# Reading a minibinder's interface with a Streptomyces VOC family protein

The starting design is a 71-residue minibinder with an opening loop and two helices. Its loop lies along a strand of the target, a VOC family protein from Streptomyces, while its helices gather around a proline-rich target loop.

Target sequence: MSILKTYARLYADSVEQALPLLQQLTGSAEPDLRFTDGEVELVGIGDFLLFAGPPEERAKHMHASATVVVADLDDLTETLIAGGAVITEAATPAPTGRYLYARHVGGPEVEYVEWTPDLVQRIISQ

Starting binder sequence: GRRLRYADLDQDPEMIVLFALYDRYREELREIRERGRRTGDPERAARELREAAEAYEAEADSHREWARRNR

Co-folded model of the target and the binder:
């Protein structure tokens, strides 16, 4: 189990509205990741993952407090369960790799993601 | 200086195709779930959901493999 990157999730109406302050706060001129999922644009910058789009669409993402990228989702799942967490959404394929959601003891829900090897190389191994 | 790498996946031809497949798959899931609610047949809905997921995975993996060979 290896955590490669942890994002705090943020929500906004548009990337143009939110990104300038995030660039200033993180000292990052450019995001490390950007893509669109339906009507929601996701932007990774520094340790933030921004979800930008219509309120009803971005609300679908608000149940989780963080997105944590890991090297091996299966190993992570074993550790989570052994530690008393509950898998609330089982590992599911997506264009960027695989993801699951887990609720930790005490209630917080987290998205765990295993990126494809290519994406790890492009974002993590640079 | 900074060593930032920008991965704009909306400009990546491989990812454009993968997201289009994913959008179609999620629309199919919505249809399967709605039909399952209307008809009250949870076993059929569950089977259809599994089949859709397997088909998406197979198609996405096939496209990733094609992209690797044609890079």
């Amino acid at each position: 189990m290896s955590i490669l990157k942890t994002y705090a999730r943020l929500y906004a109406d548009s990337v143009e509205q939110a990104l300038p302050l995030l660039q200033q706060l993180t000292g990052s001129a450019e995001p490390d990741l950007r893509f669109t999922d339906g009507e929601v644009e996701l932007v990774g910058i520094g340790d933030f993952l921004l979800f930008a789009g219509p309120p009803e669409e971005r609300a679908k993402h608000m149940h989780a407090s963080a997105t944590v990228v890991v090297a091996d989702l299966d190993d992570l799942t074993e550790t989570l369960i052994a530690g008393g967490a509950v898998i609330t959404e089982a590992a599911t394929p997506a264009p960027t790799g695989r993801y699951l959601y887990a609720r930790h003891v005490g209630g917080p829900e987290v998205e765990y993601v295993e990126w494809t090897p290519d994406l790890v190389q492009r974002i993590i191994s640079q | 200086g900074r060593r930032l790498r920008y991965a704009d996946l909306d400009q990546d031809p491989e990812m454009i195709v993968l997201f289009a497949l994913y959008d179609r798959y999620r629309e199919e899931l919505r249809e399967i779930r709605e039909r399952g609610r209307r008809t009250g047949d949870p076993e059929r809905a569950a089977r259809e959901l599994r089949e859709a997921a397997e088909a998406y995975e197979a198609e996405a993996d096939s496209h990733r493999e094609w992209a690797r060979r044609n890079r």

Binder A7 and L9 form backbone hydrogen bonds with the strand around target R34, and both helices meet the target loop that includes P93, A94 and P95. All structures and binding outcomes here are computed predictions, not measurements. Each candidate is compared with the baseline, the best design so far.

## R2Y and E57Y

Problem: Tell me if R2Y with E57Y compromises binding.

Solution: Yes, predicted binding is compromised. Binder position 2 has no lasting target contact in either form, and position 57, in the second helix, touches target P93 as glutamate or tyrosine. The contacts do not explain the decline.

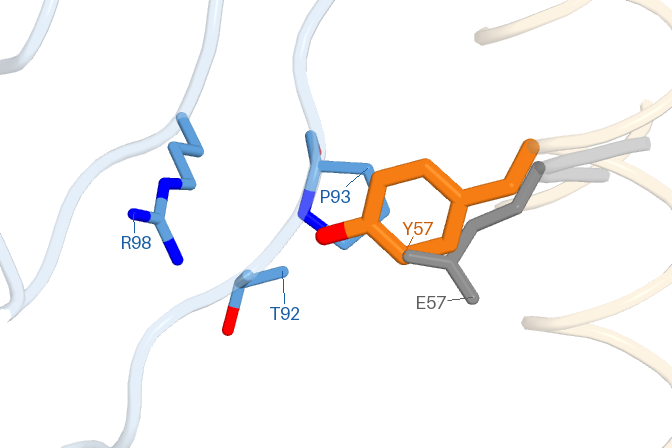
E57Y beside target T92, P93 and R98, with the old side chain gray, the new one orange and target residues blue. In every panel, a dashed line is a polar contact in that particular model; a bond that most other predictions lack is treated as absent in the text.

## R5Q

Problem: Indicate whether R5Q raises, lowers or preserves binding.

Solution: It roughly preserves predicted binding, and the baseline stays. R5 in the binder loop only grazes target P31, R122 and Q126, so glutamine probably loses little by making no lasting contact. Binder D23 also ceases to sit near the like-charged target D37, without evident benefit.

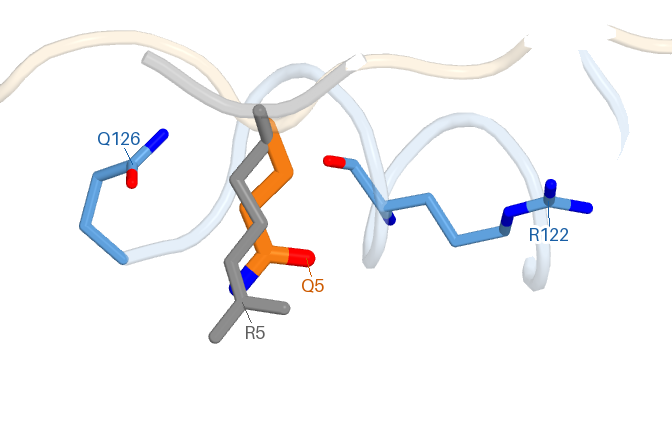
R5Q with target R122 and Q126.

## D8N and Y56F

Problem: Is binding enhanced by D8N with Y56F?

Solution: Yes, predicted binding is enhanced, and both mutations enter the baseline. Binder loop position 8 brushes target R34 before and after. In the second helix, F56 keeps tyrosine's contact with target P93 and adds target A94. Dropping the hydroxyl may suit this nonpolar patch, although neither mutation can be credited alone.

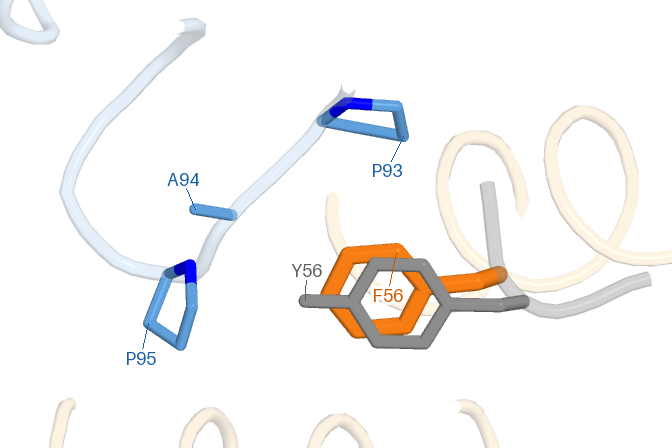
Y56F with target P93, A94 and P95.

## F56L

Problem: Suppose we introduce F56L. What happens to binding?

Solution: Predicted binding decreases sharply. Leucine lets go of target P93 and A94. Target P93 also loses binder A53, though it gains binder Y22. Hydrophobicity alone seems insufficient here without the ring's reach and flat face.

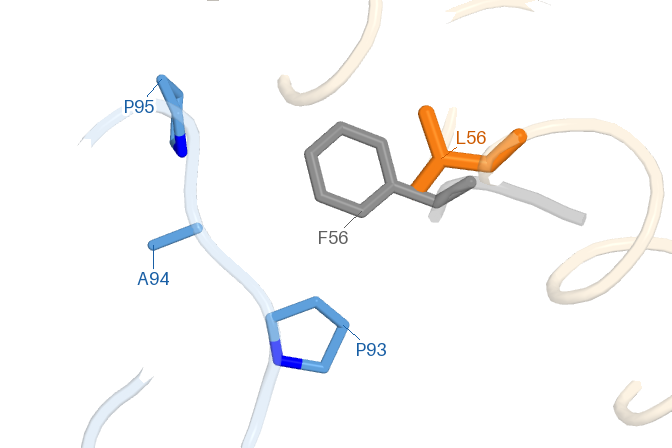
F56L with target P93, A94 and P95.

## D10G and L18R

Problem: Verdict on D10G with L18R?

Solution: Strongly detrimental, as modelled. Glycine in the binder loop gives up aspartate's contact with target F35 and its hydrogen bonds to target T36. In the first helix, R18 keeps leucine's contact with target P95 and adds a hydrogen bond to its backbone. However, the binder shifts, and its E57 and R64 lose hold of the target loop. Either mutation could contribute.

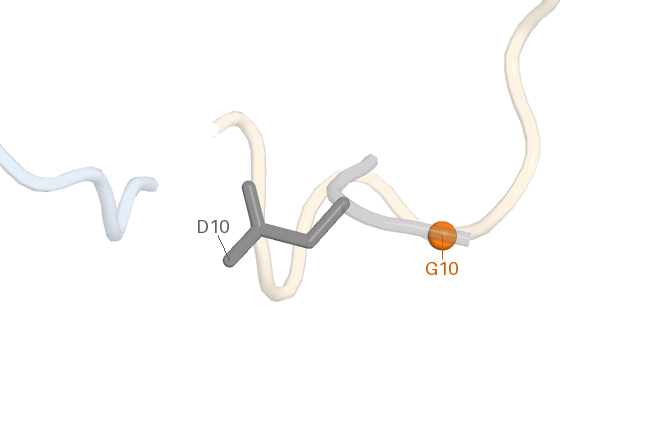
D10G, with the old binder laid onto the new pose and no target residue near enough to draw.

## R64L

Problem: Can you tell me whether R64L improves or worsens binding?

Solution: It greatly worsens predicted binding. From the second helix, binder R64 hydrogen-bonds to the backbone of target A94 and P95. Leucine's side chain cannot donate such bonds and finds no lasting contact, which probably explains the loss. Binder M15 also parts from target T96.

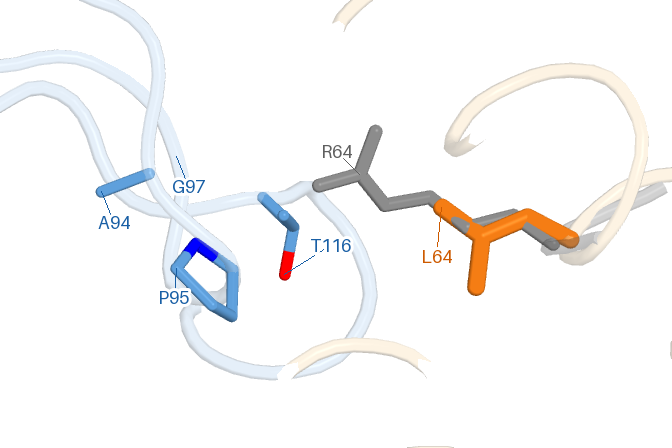
R64L with target A94, P95, G97 and T116.

## L9E

Problem: Tell me if L9E compromises binding.

Solution: Yes, predicted binding is severely compromised. L9 in the binder loop nestles against target L33, F35 and L119 while pairing its backbone with target R34. Glutamate merely skims that arginine, the binder shifts, and its A7 loses backbone pairing with target D32. A charge appears poorly suited to this hydrophobic patch.

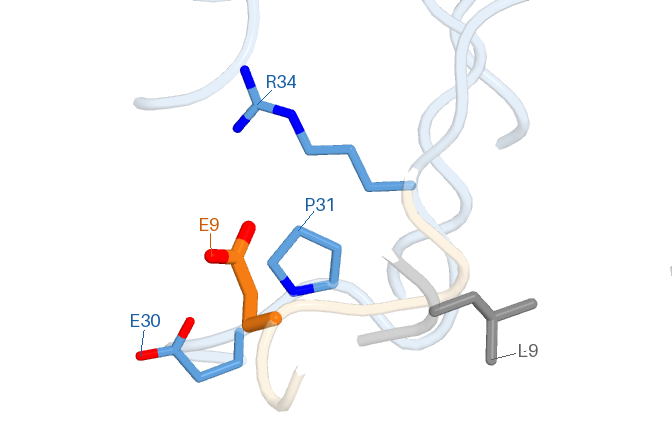
L9E with target E30, P31 and R34, with the old binder laid onto the new pose.

## L9H and Y22M

Problem: Indicate whether L9H with Y22M raises, lowers or preserves binding.

Solution: It lowers predicted binding substantially. Polar histidine replaces the leucine on the target's hydrophobic patch, and methionine replaces a first-helix ring lying against target A94 and P95. Either could matter, but the candidate cannot be placed reliably, so its new contacts are unknown.

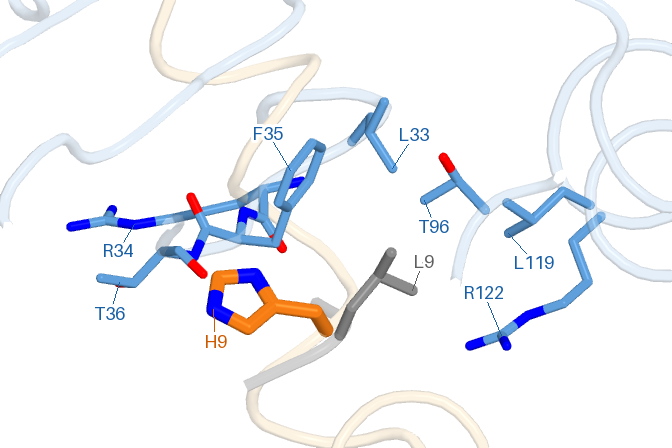
L9H laid onto the earlier design's pose, with target residues including L33, F35 and L119.

## Y22M and R26H

Problem: Is binding enhanced by Y22M with R26H?

Solution: No, predicted binding is greatly diminished. The binder's first helix gives up both its ring against target A94 and P95 and the arginine that forms a salt bridge with target D37. Histidine, shorter and mostly neutral, is probably a poor substitute, but the modelled arrangement is too uncertain to show this.

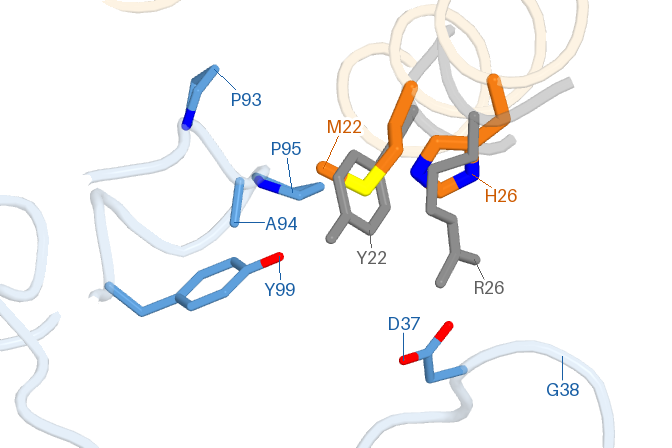
Y22M and R26H with target residues including D37, A94 and P95.

## G36L

Problem: Suppose we introduce G36L. What happens to binding?

Solution: Predicted binding decreases steeply. Neither glycine nor leucine at this first-helix position holds the target, and binder F56 even gains contact with target P95. The interface offers no explanation, though the added bulk might disturb the binder's own fold.

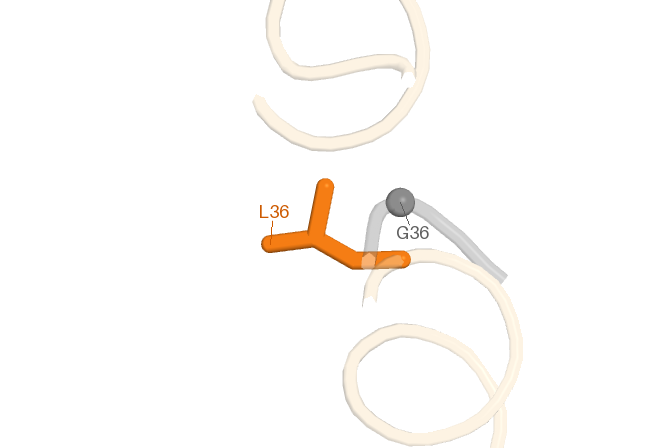
G36L, with no target residue near enough to draw.

## L9K and R71K

Problem: Verdict on L9K with R71K?

Solution: Highly detrimental to predicted binding. Binder K9 only brushes target R34 and T36, losing leucine's hydrophobic contacts and backbone pairing, and its neighbours A7 and D10 lose contacts too. At the binder's tail, K71 drops arginine's salt bridge to target D118. The loop damage echoes L9E, but the two mutations' effects cannot be separated.

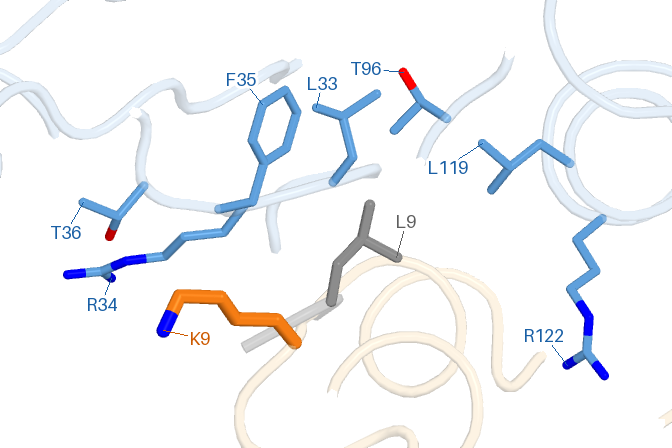
L9K with target residues including L33, R34, F35 and T36.

## L9V and F19Y

Problem: Can you tell me whether L9V with F19Y improves or worsens binding?

Solution: It worsens predicted binding considerably. Binder V9 retains backbone pairing with target R34 and contact with target F35, but misses target L33 and L119. In the first helix, Y19 meets target F35 and P95 just as phenylalanine does. Valine may be too short, though tyrosine's hydroxyl could also carry a cost.

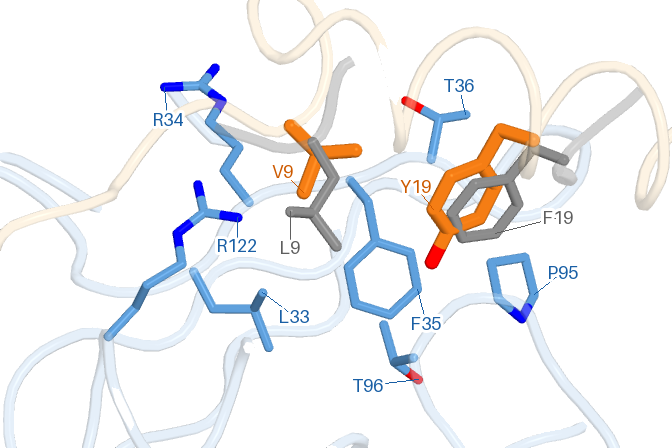
L9V and F19Y with target residues including L33, R34, F35 and P95.

## M15F

Problem: Tell me if M15F compromises binding.

Solution: It doesn't; it strengthens predicted binding, and M15F joins D8N and Y56F in the baseline. Both side chains reach from the first helix to target P95 and T96. Since the partners are unchanged, the reason is an inference: a rigid ring may cover the proline better than flexible methionine.

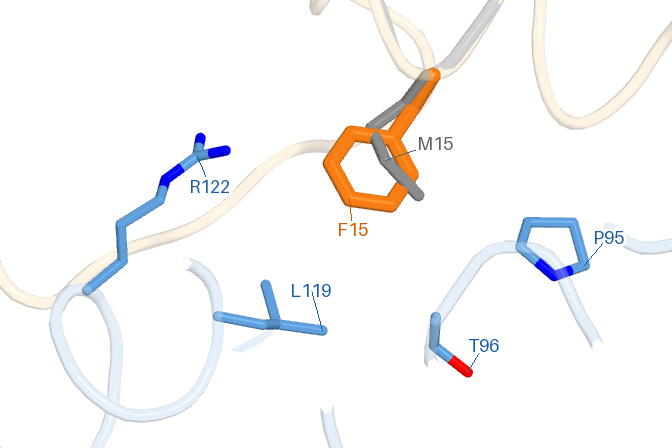
M15F with target P95, T96, L119 and R122.

## D12F

Problem: Indicate whether D12F raises, lowers or preserves binding.

Solution: It lowers predicted binding sharply. D12 in the binder loop forms a salt bridge with target R122, and phenylalanine leans on that arginine without answering its charge. Binder A7 and D10 also lose contacts, suggesting that the bridge helps position the loop.

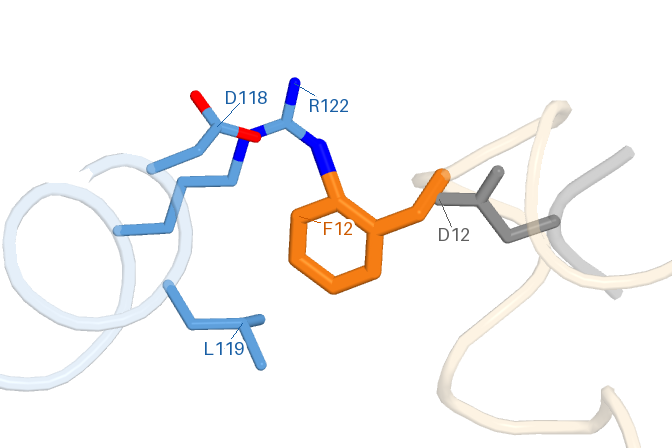
D12F with target D118, L119 and R122.

## D12A

Problem: Is binding enhanced by D12A?

Solution: No, predicted binding is much diminished. Alanine loses hold of target R122. Binder Y6 trades target P31 for that arginine, while binder A7 parts from target D32 and I123. With both a large and a small nonpolar replacement faring badly, the missing charge is the likely cause.

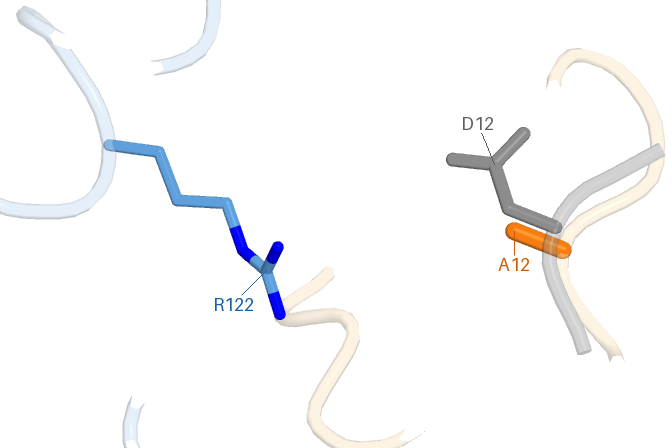
D12A with target R122.

## R26L and F56M

Problem: Suppose we introduce R26L and F56M. What happens to binding?

Solution: Predicted binding decreases greatly. Binder L26 cannot keep the salt bridge to target D37. Binder M56 still touches target P93 but loses target A94, and binder A53 loses its contact with that proline. Lost charge pairing and thinner packing may both contribute.

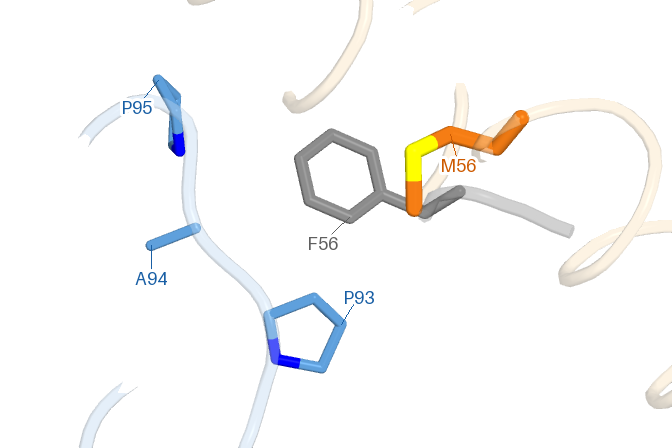
F56M with target P93, A94 and P95.

## D10A

Problem: Verdict on D10A?

Solution: Detrimental, by prediction. Alanine only grazes target R34, giving up contact with target F35 and hydrogen bonds to the backbone and side chain of target T36. Those interactions apparently outweigh any repulsion between binder D10 and nearby target E41.

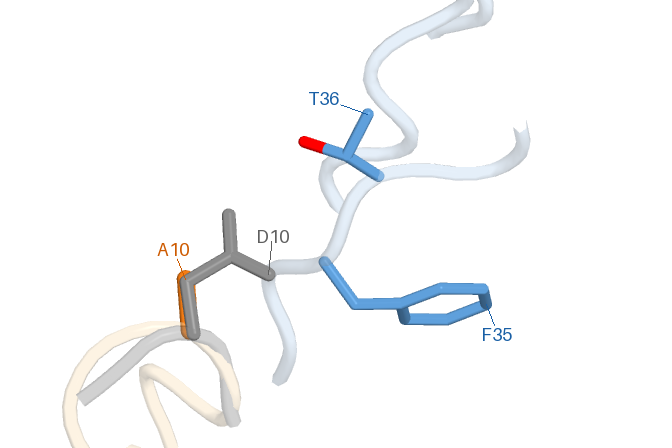
D10A with target F35 and T36.

## Y6K and L29R

Problem: Can you tell me whether Y6K with L29R improves or worsens binding?

Solution: Neither; the prediction looks neutral, and the baseline stays. Binder loop position 6 exchanges ring contacts with target P31, D32 and R34 for a hydrogen bond from its backbone to target R122. In the first helix, where L29 has no lasting target contact, R29 gains a salt bridge to target E89 and a hydrogen bond to target Y99. Gains and losses may cancel.

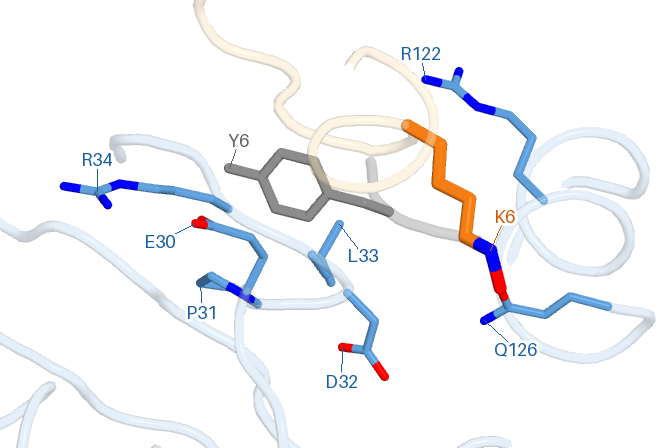
Y6K with target residues including P31, D32, R34 and R122.

## R26Q and E57S

Problem: Tell me if R26Q with E57S compromises binding.

Solution: Yes, predicted binding is badly compromised. Glutamine removes the charge facing target D37, and serine shortens a side chain that rests against target P93. No dependable placement emerges, so the new contacts and each mutation's share remain uncertain.

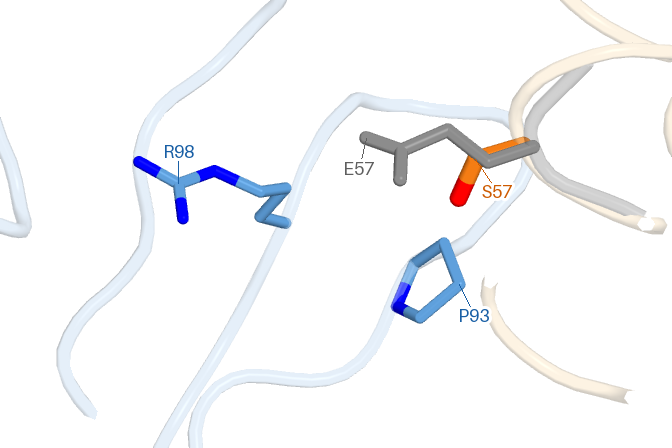
E57S laid onto the earlier design's pose, with target P93 and R98.

## The final design and what the target wants

The best design carries D8N, M15F and Y56F. Its predicted binding is far better than that of the starting design, and its interface is modelled with confidence.

Final binder sequence: GRRLRYANLDQDPEFIVLFALYDRYREELREIRERGRRTGDPERAARELREAAEAFEAEADSHREWARRNR

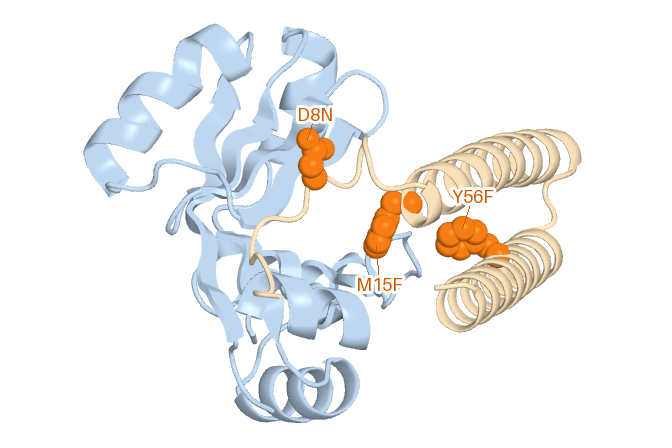
The whole final complex, with the target pale blue, the binder pale orange and side chains that differ from the start as orange spheres.

Along the target strand, the predictions favor a binder loop that pairs its backbone through A7 and L9. They favor leucine at binder position 9 against target L33 and F35, a hydrogen-bonding aspartate at 10 for target T36, and a negative charge at 12 for target R122.

Around target P93 to T96, they favor aromatic rings, with phenylalanine at binder positions 15 and 56 alongside the original F19 and Y22. They also favor arginine at binder position 64 to reach that loop's backbone, and probably at 26 to pair with target D37. The case for binder F19, Y22 and R26 is less direct, since each changes only together with another residue.

The predictions argue against charge at binder position 9, nonpolar replacements at 10, 12 or 64, and removal of the ring at 56. They also disfavor leucine in place of binder G36, a reminder that a position can matter without touching the target.